User: The target is the YokE-like PH domain-containing protein from Nitriliruptor sp.

Target sequence: MLRRTSHHLAAEEVLLGTAVGLEIDGRRRQVLLLTDQRVLRVGLRNDVPDELPVAGSRAAFAEVGGILTVSNAAGRLELRGVEPAAAGRVELLLGWHRSRLRSRATEDLRHVRIVPA

Starting nanobody, numbered sequentially: QVQLVESGGGLVQAGGSLRLACIASGRTDSIILMAWFRQAPGKEREFVAAIIWGTGETYYGESVKGRFTISRDNAKNTVYLQMNRLKPEDTAVYFCAAPGDDVDDYYGGDGGFFWGQGTQVTVSS

Model: Plausible as they may be, all the structures and binding effects here are computed rather than measured.

User: Would the binder bind better or worse after Y to F at position 107?

Model: Far worse, by prediction. Y107 in CDR3 only grazes target E83, yet removing its hydroxyl leaves no reliable pose. So faint a contact doesn't explain the loss.

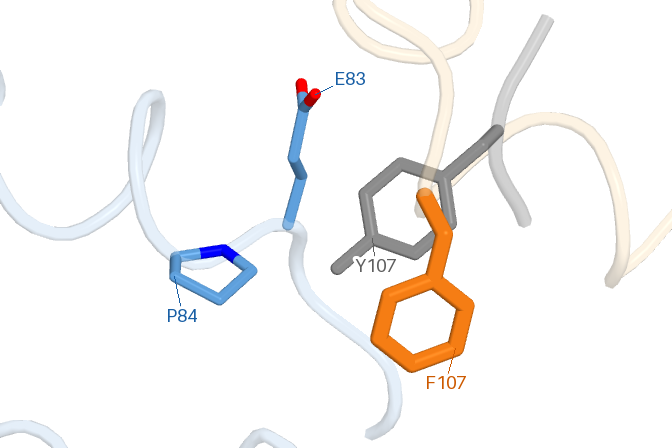
Y to F at position 107 on the earlier pose, with the old side chain gray, the new one orange, and target E83 and P84 blue. In every panel, a dashed line is a polar contact in that particular model; the text follows the consensus of the predictions, so the two can differ.

User: Up, down or flat: binding after L to I at position 33, D to W at 101, Y to L at 106 and F to I at 113?

Model: Predicted sharply down. Originally, binder L33 rests on target V31, Y106 on E83, and F113 on T18 and V20, while D101 brushes R29. Losing two aromatic rings may weaken the packing, but the variant's placement is uncertain and no substitution is isolated.

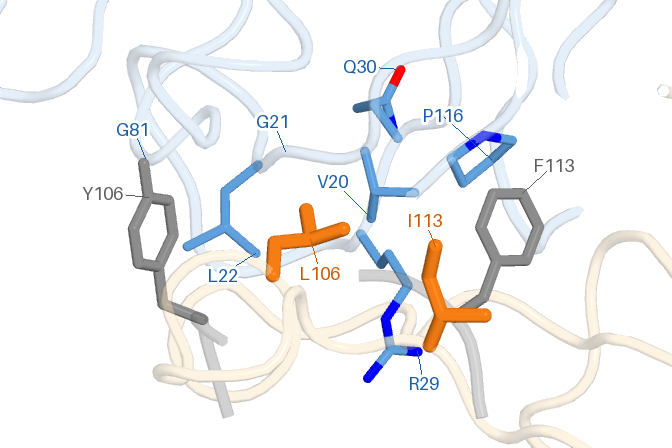
Y to L at position 106 and F to I at 113 on the earlier pose, with target V20, L22 and R29.

User: After just D to Q at position 101, how well does it bind?

Model: Probably far less well, with no dependable pose. Although D101 in CDR3 hardly reaches target R29, its negative charge may suit this arginine-rich patch, and glutamine is neutral.

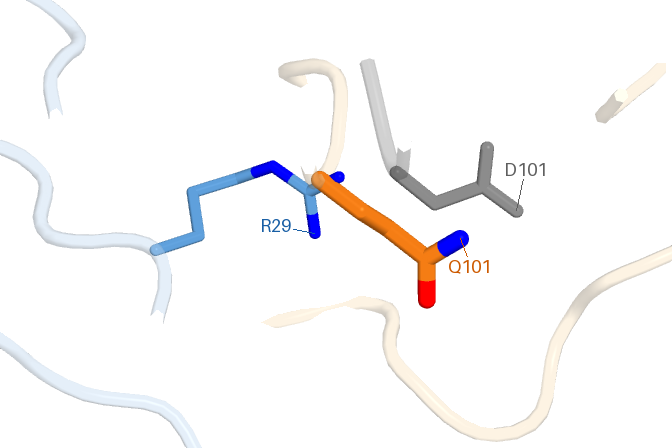
D to Q at position 101 on the earlier pose, with target R29.

User: Imagine T to S at position 55, D to M at 101, D to G at 102 and G to A at 109. How would affinity compare?

Model: Lower predicted affinity, and the pose is unresolved. The original contacts are all marginal: binder T55 with target P49, G109 with A117, and both aspartates with R29. Removing two negative charges near an arginine is a possible cause.

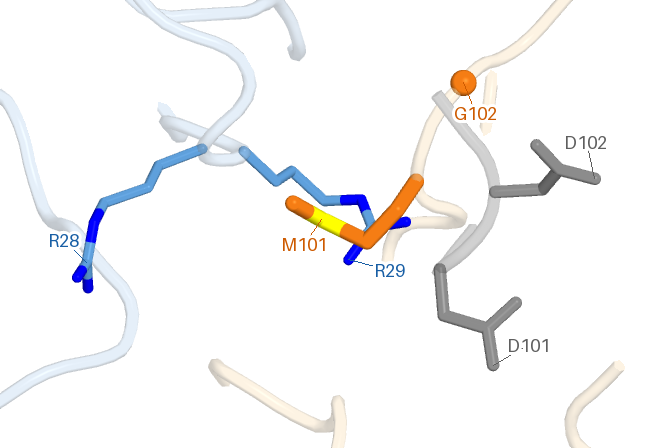
D to M at position 101 and D to G at 102 on the earlier pose, with target R28 and R29.

User: Is it favourable to combine D to Q at position 101, D to G at 110, G to Y at 112 and F to L at 113?

Model: No, it is predicted to be strongly unfavourable, with no settled pose. Q101 already does badly alone. The variant also gives up the F113 ring against target T18 and V20, and adds bulk where G112 skims V20 and E83.

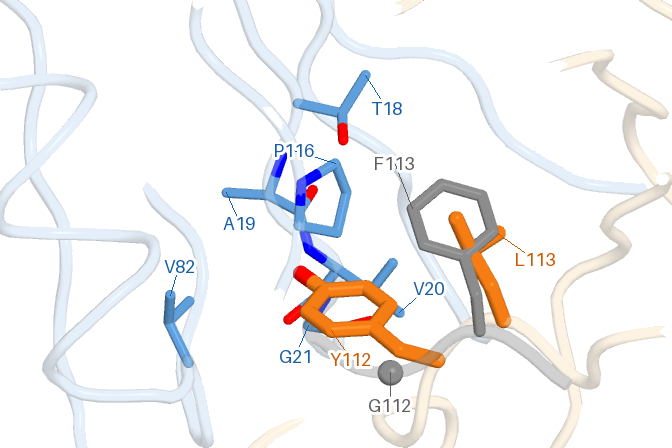
G to Y at position 112 and F to L at 113 on the earlier pose, with target T18, V20 and V82.

User: Do G to K at position 54, E to S at 57, G to L at 100 and G to Y at 108 together reduce the binder's hold?

Model: No, the predicted hold becomes firmer, making this the best design so far. Binder positions 54 and 108 previously have no steady contact. Now K54 in CDR2 forms a salt bridge with target D47 and a hydrogen bond to the L44 backbone, while Y108 lies against R29. S57 stays out of contact, and L100 loses the glycine's backbone hydrogen bond to R29.

The pose shifts too, bringing binder D101 against target R28 and L44. The new contacts plausibly outweigh the losses, though no single substitution can take the credit.

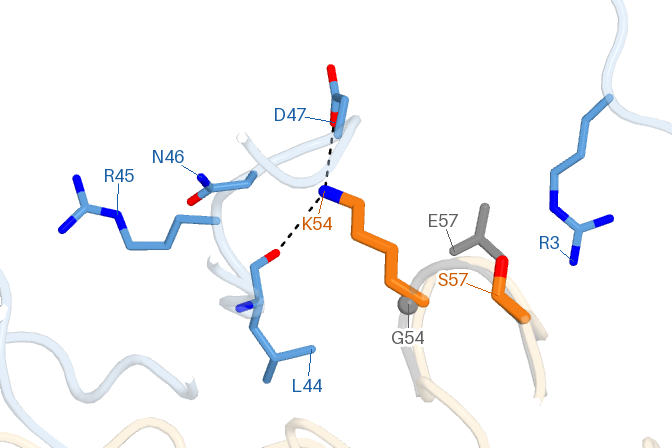
G to K at position 54 and E to S at 57, with target L44, N46 and D47.

User: From that design, better or worse after S to Q at position 30, L to I at 33, V to Y at 103 and F to L at 113?

Model: Much worse, the prediction suggests. Beforehand, binder S30 grazes target L44, L33 meets V31, V103 meets R27 and R28, and F113 covers V20. Reshaping these side chains may spoil the fit, but without a credible pose the cause stays open.

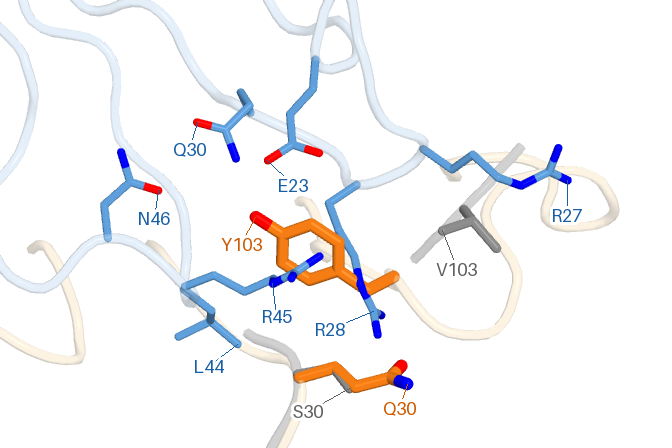
V to Y at position 103 and S to Q at 30 on the earlier pose, with target R27, R28 and L44.

User: Up, down or flat after S to L at position 30, G to Y at 56, Y to E at 59 and Y to R at 108?

Model: Predicted steeply down, with no clear placement. Y59 in CDR2 lies across target E13, L33, T35 and L40, so glutamate would put a negative charge beside E13 and two leucines. Likewise, binder R108 could repel target R29. Either may contribute.

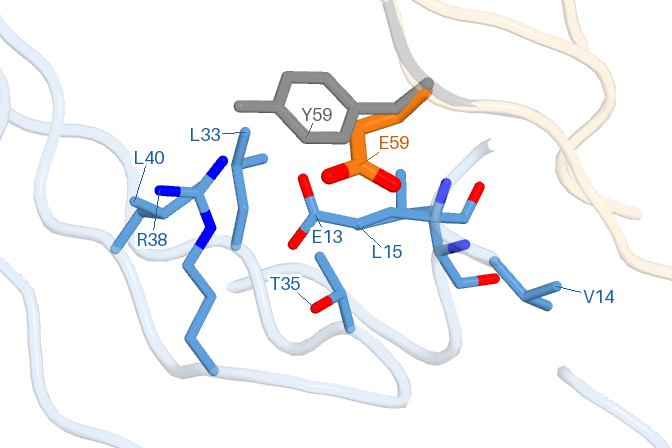
Y to E at position 59 on the earlier pose, with target E13, L33, T35 and L40.

User: How well does it bind after F to Y at position 113?

Model: Probably better, and this becomes the best design so far. The ring stays on target V20 and gains a hydrogen bond to T18, so the added hydroxyl seems to find a partner without sacrificing packing. Binder K65 and D101 also gain hydrogen bonds to the backbones of target A11 and R29, respectively.

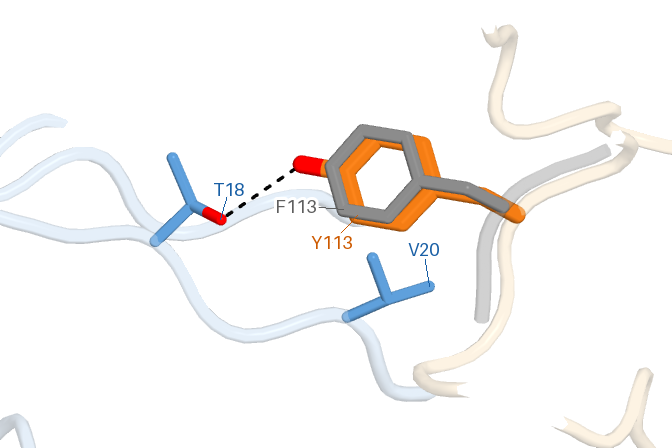
F to Y at position 113, with target T18 and V20.

User: How would affinity compare with V to T at position 103, Y to T at 107 and Y to F at 113?

Model: Far lower predicted affinity, with no trustworthy pose. Binder F113 cannot make the tyrosine's hydrogen bond to target T18. The other substitutions may matter too, although V103 only brushes target R27 and Y107 has no steady contact.

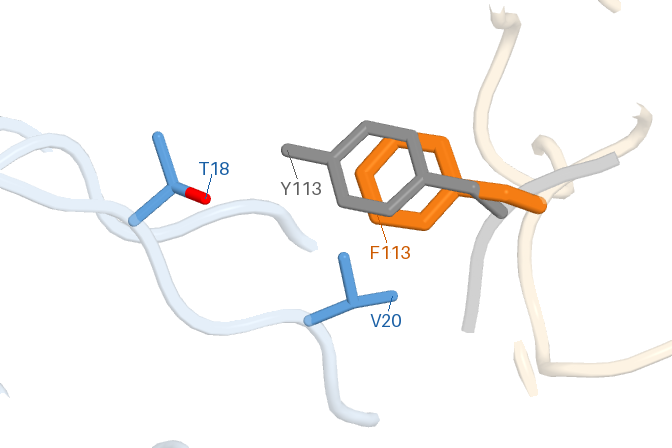
Y to F at position 113 on the earlier pose, with target T18 and V20.

User: Is D to N at position 101, with G to A at 111 and Y to F at 113, favourable?

Model: No, highly unfavourable in prediction, and the pose is uncertain. Binder D101 now has a salt bridge with target R28, which neutral asparagine cannot keep. The T18 hydrogen bond goes again, and alanine might disturb the G111 backbone, which bonds to target E83.

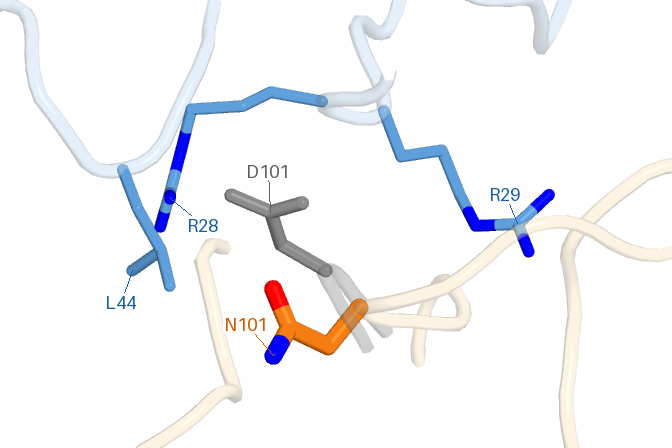
D to N at position 101 on the earlier pose, with target R28, R29 and L44.

User: Do L to F at position 33, D to G at 101, G to E at 109 and D to S at 110 reduce the hold?

Model: Yes, the predicted hold is greatly reduced, with no convincing pose. Glycine at 101 removes the side chain pairing with target R28, and binder F33 may crowd target V31. Positions 109 and 110 have little or no contact to lose.

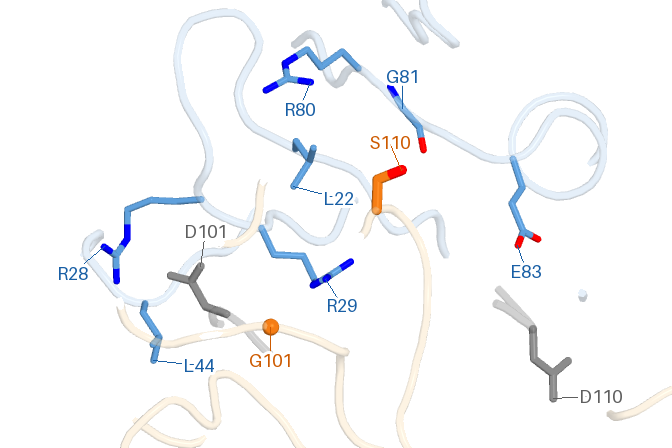
D to G at position 101 and D to S at 110 on the earlier pose, with target R28, R29 and E83.

User: Better or worse after Y to F at position 59?

Model: Neither: predicted binding is similar, so Y59 stays. Both rings contact target E13, L15, L33, T35 and L40, suggesting that the ring matters more here than the hydroxyl.

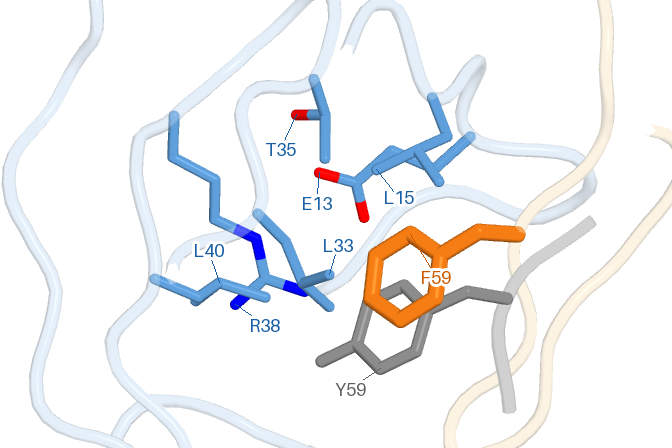
Y to F at position 59, with target E13, L15, L33, T35 and L40.

User: Up, down or flat after P to V at position 99, V to T at 103 and Y to D at 107?

Model: Up, by prediction, so all three enter the best design so far. Binder V99 keeps the proline's contacts with target V20 and V31 and adds R29. T103 settles against target R27, which valine only grazes. Elsewhere, binder L33 trades target V31 for target L33.

Closer CDR3 packing may help, but the substitutions aren't separated. D107 has no steady contact, so the contacts don't explain why aspartate is accepted here when phenylalanine fares badly in the first step.

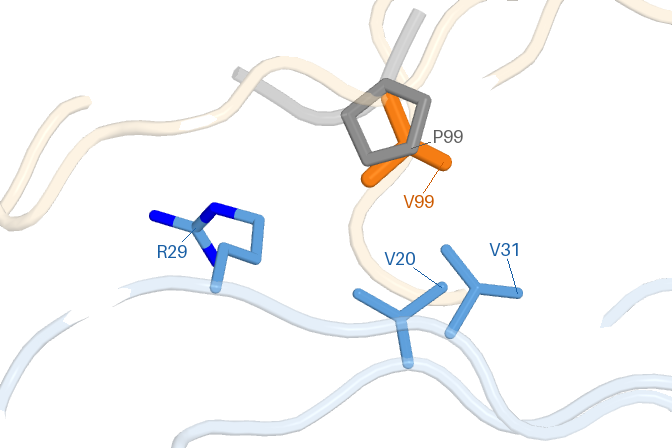
P to V at position 99, with target V20, R29 and V31.

User: How well does it bind after Y to D at position 59, D to Y at 102 and Y to K at 108?

Model: Probably far less well, with no reliable pose, so none is kept. Binder D59 would bring charge to a leucine-rich patch. Y102 forfeits the aspartate's salt bridge with target R29, and K108 replaces a ring against that arginine with a like charge. Any of these could hurt.

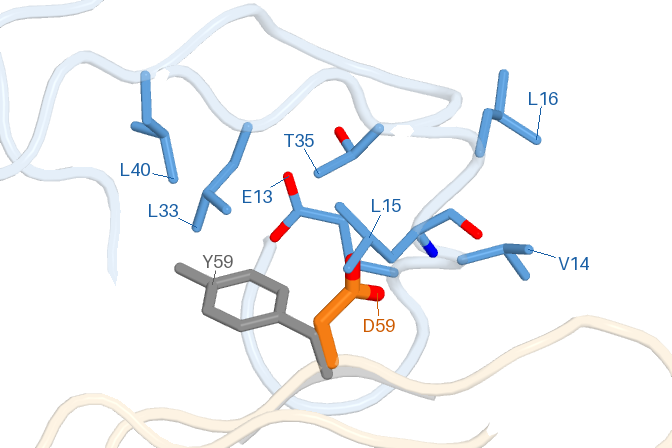
Y to D at position 59 on the earlier pose, with target E13, L15, L33 and L40.

User: Which design is best overall?

Model: The one carrying K54, S57, V99, L100, T103, D107, Y108 and Y113. It is predicted to bind far better than the start, with moderate confidence in its interface.

Its sequence: QVQLVESGGGLVQAGGSLRLACIASGRTDSIILMAWFRQAPGKEREFVAAIIWKTGSTYYGESVKGRFTISRDNAKNTVYLQMNRLKPEDTAVYFCAAVLDDTDDYDYGDGGYFWGQGTQVTVSS

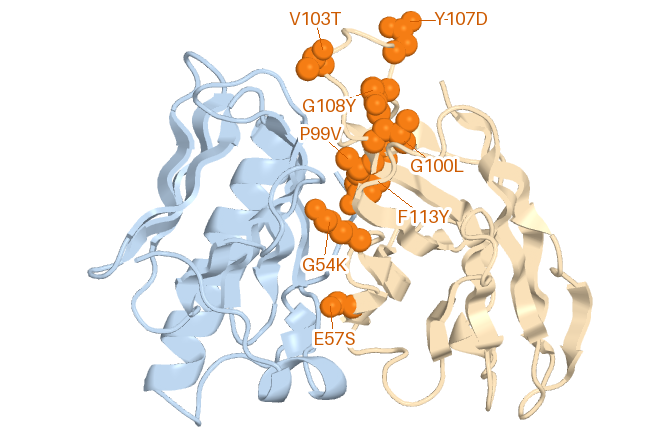
The final complex, with the target pale blue, the binder pale orange and the substituted side chains as orange spheres.

User: What does this target want from a binder?

Model: The predictions favour nonpolar packing on its strands, with complementary charges around them. That means an aromatic ring at binder position 59 over target L15, L33 and L40, and tyrosine at 113 to cover V20 and bond to T18. Aliphatic side chains at 32, 52 and 99 cover target V42, L33 and V31.

Binder D101 and D102 pair with target arginines, R45 and R29 in the final design, while K54 and K65 pair with target D47 and E12. Binder Y108 rests on target R29, and the G111 backbone bonds to E83.

The predictions argue against replacing D101 with a neutral residue. More tentatively, since these appear only in combinations, they disfavour acids at 59, positive charges at 108 and aliphatic side chains at 113.